Scientist: The target is alkylmercury lyase from Actinomycetota: MNAPRRDPGVQILHVPDCPLVERLRLLLEECMAEIGTNERVDVLVGDYPSPTLLIDGIDVASGEPIRDGASCRLDLPTRTQILGALTGGREGRRARRAD

The starting antibody Fv is: VH: QVQLQQSGAELVKPGASVKLSCKASGYTFTSGAMYWVKQRPGQGLEWIGEIFPRNGVTNFNEKFKSKATLTVDKSSSTAYMQLSSLTSEDSAVYYCTRPSDGIYWGQGTLVTVSA VL: DIQMTQSPASLSVSVGETVTITCRASENILDYLAWYQQKQGKSPQLLVYAADILADGVPSRFSGSGSGTQYSLKINSLQSEDFGSYYCQHFYDTPFTFGGGTKLEIK

Folding the sequences together gives this model.
């Protein structure tokens, strides 16, 4: 089983048949459209706290690296957290490209 | 098992301050936020704000931003809420809640502000 | 801030009846909504999350529904232990506001 990547990127992690994944996906898509980004969203199925949104390797809802183990989580990332994480990553990506 | 044990009832005078505590057990305290909620007698629930124990970051309902101060003590896995400049409008039951890994509520702390 | 408008504020009903409680959000909250039951003198307890998913241990006579800005909690065949207060809360963005509550009383 491959660990979630710490590279720049947007990842959704979930257990099989997680009922909350679509709700998270829809909010993420709304946020991405709002800021005008078309970043690819990778989806990983496995033994994760479900669902988890990682942006640049950080769990958006908690501000921490992902923790182990399948669990049902109700602390989904908020719109403000997602927008903040997407904007910070986008600015960082632009800065690295200037290098 | 997750438990949130809150401090006992408080009887205080107008103008004073009070500091309420919420001791957490059964999970990694620094994992996710702690919320605080107000319920006046016979009335509904109001979300006061949240604190992330790992880094102390807070977010508030603007109504409570000047009334409440949220802190944590990571070594004792305890969250605190201080209420300042108390008035009769602050008489309520105050709950701590944890939304991660389920939704868990403390038993509540009654604060009574009486001249 | 997102406002949650809950109705009715109170309801007087008999055991065995079917009850529907509604919450309207001032903007789309994408099903980021929970329902709670609070019995007198107790902390609120989760009934439904994500608008329509029953929490563990909650009887199947409870159900949640809705989408967008309109959400409902339904209690089929009301039991004596179901009397108390009910609240919705959204988790779309801070502040995570509650509906005004519904007091369910025995007729």
């Amino acid at each position: 089983m491959n660990a979630p990547r710490r590279d720049p990127g947007v990842q959704i992690l979930h257990v099989p048949d997680c009922p909350l994944v679509e709700r998270l996906r829809l909010l993420l898509e709304e946020c991405m459209a709002e800021i005008g980004t078309n970043e690819r969203v990778d989806v990983l199925v496995g033994d994760y706290p479900s669902p988890t949104l990682l942006i640049d390797g950080i769990d958006v809802a908690s501000g921490e690296p992902i923790r182990d183990g399948a669990s049902c989580r109700l602390d989904l990332p908020t719109r403000t957290q997602i927008l903040g994480a997407l904007t910070g990553g986008r600015e960082g990506r632009r800065a690295r490209r200037a290098d | 098992q997750v438990q949130l044990q809150q401090s006992g009832a408080e009887l205080v005078k107008p103008g004073a301050s009070v500091k309420l505590s919420c001791k957490a057990s059964g999970y990694t305290f620094t994992s996710g936020a702690m919320y605080w909620v107000k319920q006046r007698p016979g009335q509904g629930l109001e979300w006061i704000g949240e604190i992330f124990p790992r880094n102390g970051v807070t977010n508030f309902n603007e109504k409570f931003k000047s009334k409440a101060t949220l802190t944590v003590d990571k070594s004792s896995s305890t969250a605190y809420m201080q209420l300042s400049s108390l008035t009769s409008e602050d008489s309520a039951v105050y709950y701590c809640t944890r939304p991660s890994d389920g939704i868990y509520w403390g038993q509540g702390t009654l604060v009574t502000v009486s001249a | 801030d997102i406002q949650m408008t809950q109705s009715p504020a109170s309801l007087s009903v008999s055991v065995g009846e079917t009850v529907t409680i509604t919450c309207r959000a001032s903007e789309n909250i994408l099903d980021y909504l929970a329902w709670y039951q609070q019995k007198q003198g107790k902390s609120p307890q989760l009934l439904v999350y994500a608008a329509d998913i029953l929490a563990d241990g909650v009887p199947s006579r409870f159900s949640g529904s809705g989408s967008g800005t309109q959400y409902s909690l339904k209690i089929n065949s009301l039991q004596s232990e179901d009397f108390g207060s009910y609240y919705c809360q959204h988790f779309y963005d801070t502040p995570f506001t509650f509906g005004g509550g519904t007091k369910l009383e025995i007729k």

Colleague: All structures and changes in binding here come from prediction, not measurement.

Scientist: Numbering each chain sequentially, what does light Y32->N do? The tyrosine rests against target R23, L27 and L76.

Colleague: That mutant is expected to be a weaker binder than the start. It has no reliable pose, but asparagine is probably too small to cover that largely nonpolar patch.

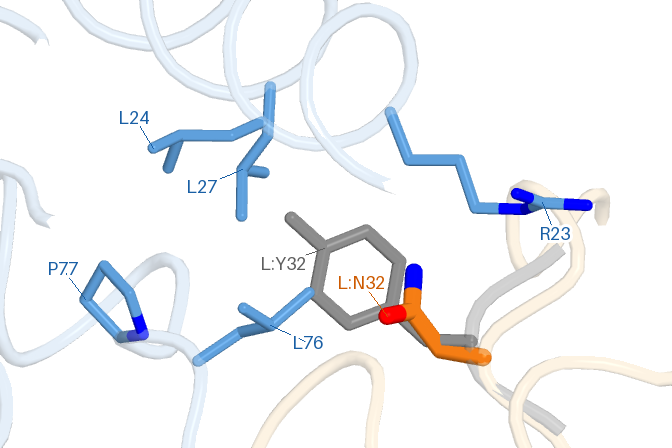
Light Y32->N near target R23, L27 and L76, with the old side chain gray, the new one orange and target residues blue. Here and below, any dashes link polar atoms that lie close in one sampled model; the text follows the consensus of the predictions, so the two can differ.

Scientist: What about heavy G102->L + light I53->V? The glycine grazes target L74, and the isoleucine lies against target P19 and L20.

Colleague: Predicted binding is about the same, so neither is kept. The leucine brushes target C72, the valine holds only P19, and heavy P99 gains contact with target D75. Small gains and losses may cancel.

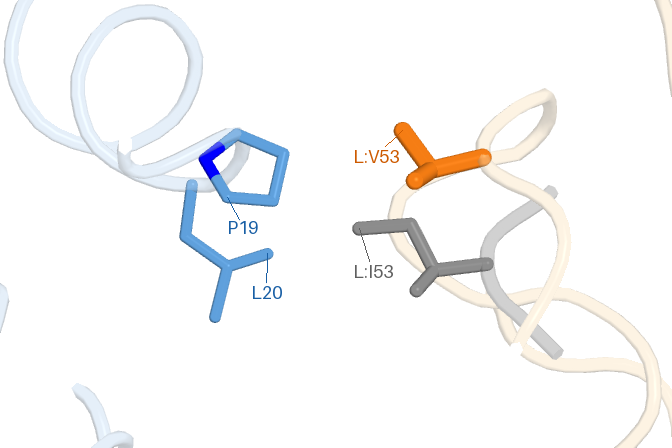
Light I53->V beside target P19 and L20.

Scientist: And heavy I103->Y + light A50->W? The isoleucine just reaches target L74, while the alanine touches target R23 and shares a backbone hydrogen bond with it.

Colleague: A weaker binder is expected, with no dependable pose. Tryptophan may crowd R23, but either mutation could be responsible.

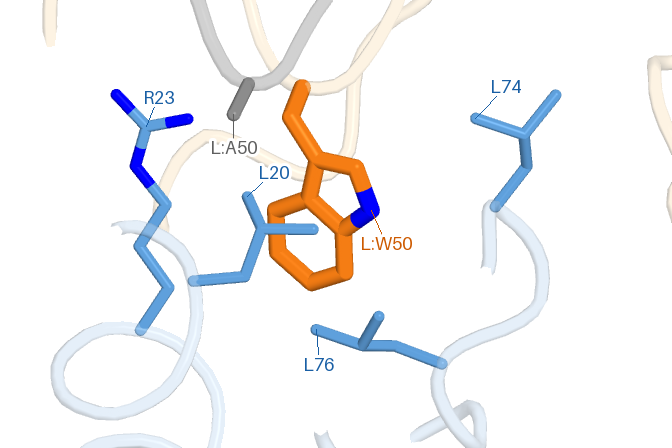
Light A50->W among target L20, R23, L74 and L76.

Scientist: Light Y92, in CDR-L3, lies against target L27 and R79, hydrogen-bonds to E30 and pairs backbones with R79. What happens with Y92->N?

Colleague: It is expected to be a much weaker binder. Its placement is uncertain, but asparagine presumably cannot both cover L27 and reach E30 as the ring and hydroxyl do.

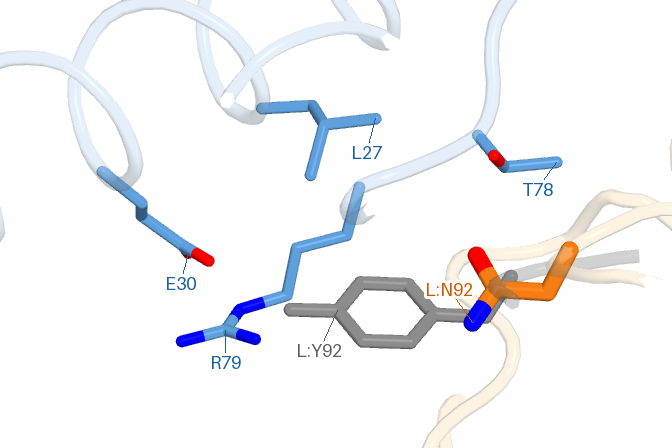
Light Y92->N with target L27, E30, T78 and R79.

Scientist: How does heavy S31->N fare? This CDR-H1 serine only skims target E64 and R67.

Colleague: The mutant is expected to be a stronger binder and becomes the running best. Asparagine merely brushes target R67 and S71, which explains little. Elsewhere, heavy A33 gains packing and a backbone hydrogen bond with target D75, and heavy F52 meets target A61, though light D93 stops packing against target R79. The benefit may be indirect.

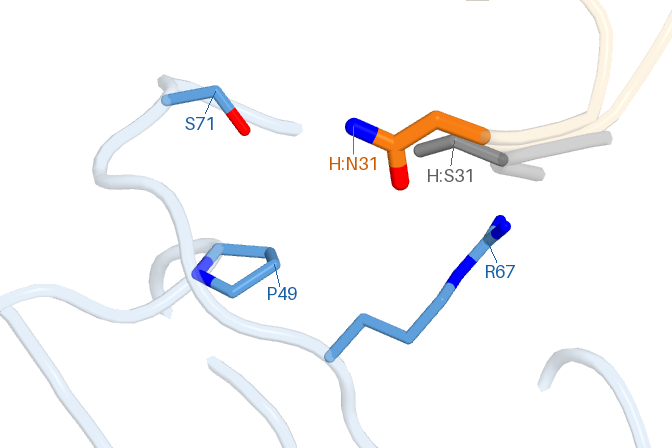
Heavy S31->N near target P49, R67 and S71, with the old binder laid onto the new pose.

Scientist: From there, what about heavy D101->N? This CDR-H3 aspartate sits against target C72, bonding to its backbone through both side chain and backbone.

Colleague: Expect a far weaker binder. Only the bond between backbones survives, and heavy A33 loses its packing against target D75, although light D93 regains target R79. The carboxylate likely anchors the loop by accepting a hydrogen bond better than the amide does.

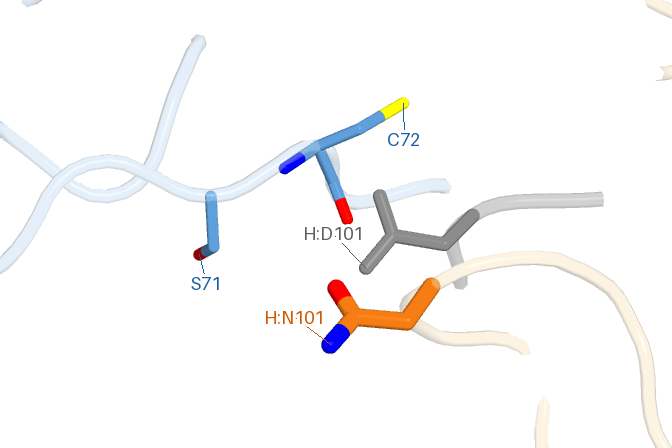
Heavy D101->N beside target S71 and C72.

Scientist: Take light Y32->N + light D93->H. The tyrosine now bonds to target R23's backbone while covering R23, L27 and L76. The aspartate hydrogen-bonds to target T78 and T80, including T80's backbone.

Colleague: The pair is expected to give a much weaker binder, and no trustworthy pose emerges. Y32->N is already unfavorable alone in the starting design, so the histidine's share is unclear.

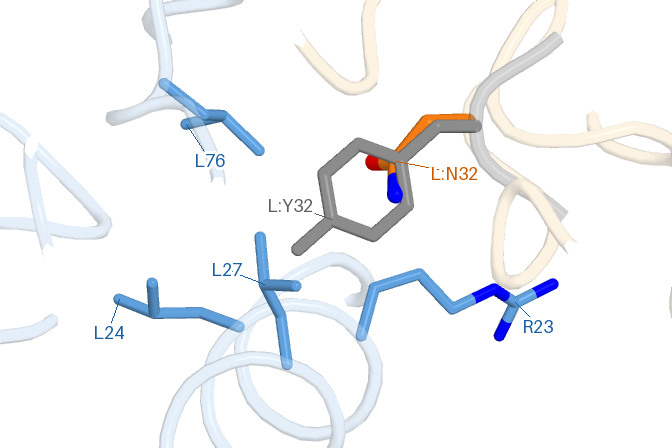
Light Y32->N near target R23, L24, L27 and L76, with the mutant laid onto the earlier design's pose.

Scientist: And light D93->E alone, at those same threonines?

Colleague: That too is expected to be a far weaker binder, without a settled pose. The charge is unchanged, so the extra carbon probably puts the carboxylate out of register with its hydrogen-bond partners.

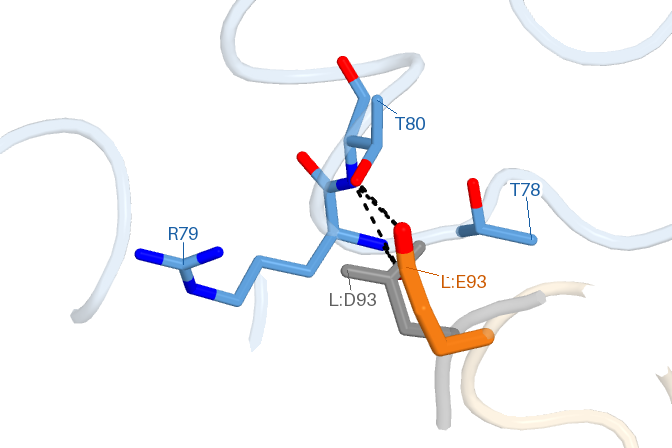
Light D93->E beside target T78, R79 and T80.

Scientist: Heavy F52, in CDR-H2, leans on target A61 and S62. What does F52->W do?

Colleague: A stronger binder is expected, making this the running best. Tryptophan keeps both contacts and reaches target D75. Light D31 gains packing and a salt bridge with target R23, and light D93 meets target R79, while packing is lost between heavy A33 and target D75 and between light Y32 and target L76. The larger ring may seat the antibody better on this loop.

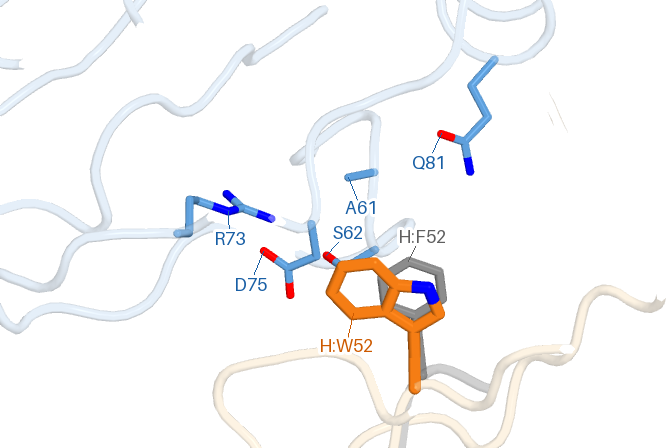
Heavy F52->W with target A61, S62, R73, D75 and Q81.

Scientist: What about light Y32->V? The tyrosine still covers target R23 and L27 and bonds to R23's backbone.

Colleague: This mutant is expected to be a much weaker binder. Valine makes no lasting contact, and heavy N55 loses a backbone hydrogen bond to target E64. Like asparagine, valine seems to lack the reach, despite being nonpolar.

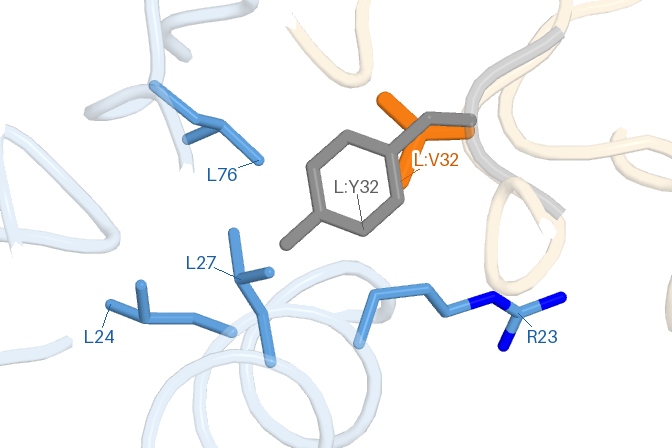
Light Y32->V near target R23, L24, L27 and L76.

Scientist: Consider heavy A33->P + heavy P99->I. The alanine has a backbone hydrogen bond with target D75, and the proline rests on target L74 and D75.

Colleague: Together they are expected to make a stronger binder, and both join the running best. Heavy P33 has no stable contact, heavy I99 covers L74 and D75, and light Y32 regains target L76. Heavy W52 leaves target D75, and heavy N55 loses its bond to target S62's backbone, but heavy R54 is no longer close to the like-charged target R67. Better packing or less repulsion could explain it, though neither mutation can be credited alone.

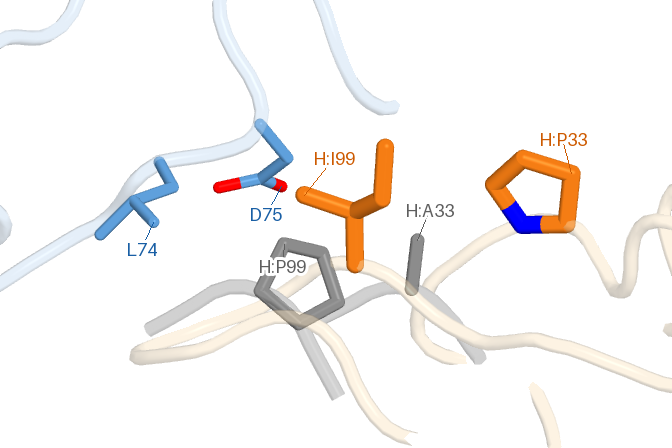
Heavy A33->P + heavy P99->I beside target L74 and D75.

Scientist: And heavy R54->K, where arginine lies against target E64 in a salt bridge?

Colleague: It is expected to be a comparable binder, so arginine stays. Lysine preserves both interactions, and light I53 picks up target L20. Either positive side chain appears to serve.

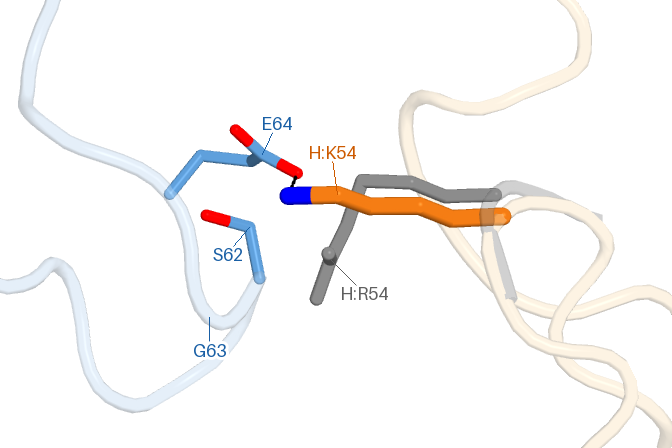
Heavy R54->K near target S62, G63 and E64.

Scientist: What of heavy N31->S + light L30->M? The asparagine grazes target S62 and R67, and the leucine contacts target L27.

Colleague: Predicted binding hardly moves, and neither is kept. Serine brushes S62, while methionine shifts to target L26. Either heavy N31 matters little in this setting or methionine offsets its loss.

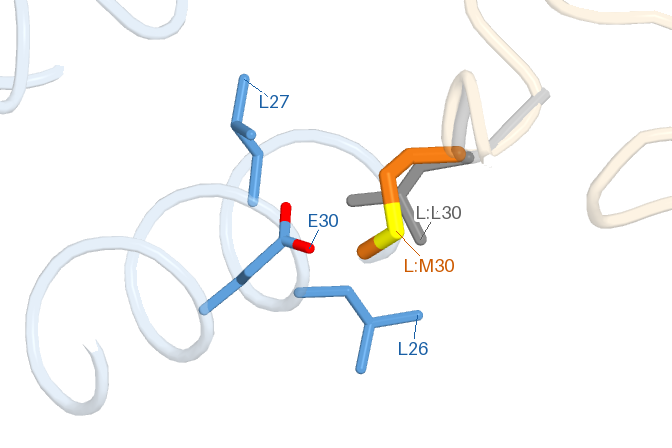
Light L30->M with target L26, L27 and E30.

Scientist: How about light L30->Q + light D52->P? That leucine meets target L27, and the aspartate forms a salt bridge with target R23.

Colleague: A far weaker binder is expected. Glutamine hydrogen-bonds to target E30 instead, proline scarcely reaches R23, and light D93 loses its bond to target T78. Losing the salt bridge is a plausible cause, but lost leucine packing or a distorted loop could contribute.

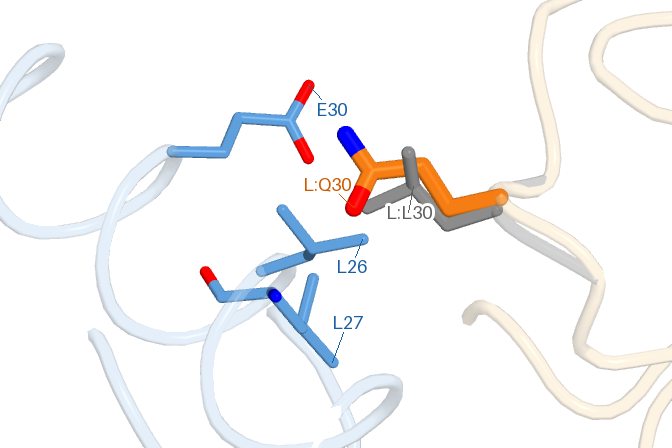
Light L30->Q with target L26, L27 and E30.

Scientist: And heavy G102->D, where glycine skims target L74?

Colleague: It is expected to bind about equally well, so glycine stays. Aspartate also only grazes L74, suggesting a tolerant spot at the interface's edge.

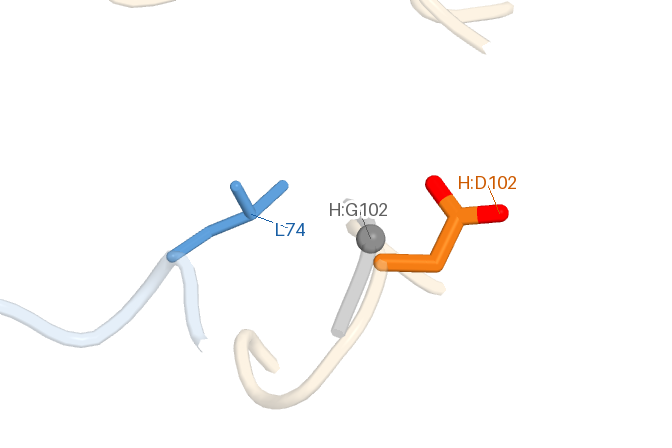
Heavy G102->D beside target L74.

Scientist: Which design is best overall?

Colleague: The one carrying heavy S31->N + heavy A33->P + heavy F52->W + heavy P99->I. It has a confidently modelled interface and is expected to be a much stronger binder than the start: VH: QVQLQQSGAELVKPGASVKLSCKASGYTFTNGPMYWVKQRPGQGLEWIGEIWPRNGVTNFNEKFKSKATLTVDKSSSTAYMQLSSLTSEDSAVYYCTRISDGIYWGQGTLVTVSA VL: DIQMTQSPASLSVSVGETVTITCRASENILDYLAWYQQKQGKSPQLLVYAADILADGVPSRFSGSGSGTQYSLKINSLQSEDFGSYYCQHFYDTPFTFGGGTKLEIK

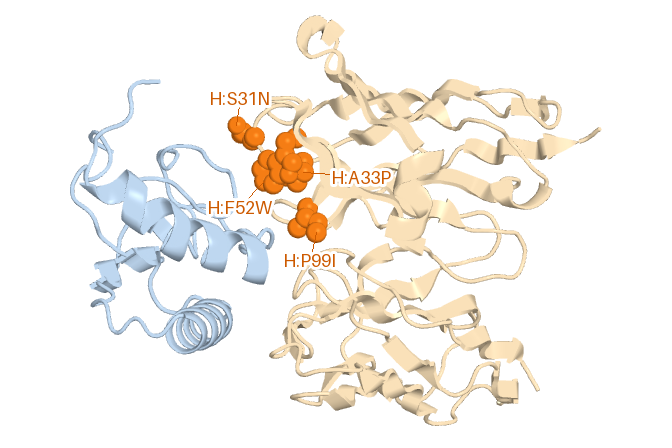
The final complex, with the target pale blue, the binder pale orange and side chains that differ from the start as orange spheres.

Scientist: So what does this target want from a binder?

Colleague: The predictions favor tyrosines at light 32 and 92, against the target helix bearing R23, L27 and E30. They favor aspartate at light 93 for target T78 to T80, and at heavy 101 for target C72's backbone. The best model also pairs acidic light D31 and D52 with target R23, beside the small light A50.

On the heavy chain, they favor tryptophan at 52 over target A61 and S62, and P33 together with I99, which covers target L74 and D75. Arginine or lysine at heavy 54 suits target E64, and heavy 102 tolerates change.

They argue against shrinking either tyrosine, lengthening light D93 or neutralizing heavy D101. Bulk at light 50 and proline at light 52 also look risky, though each appears only alongside another mutation.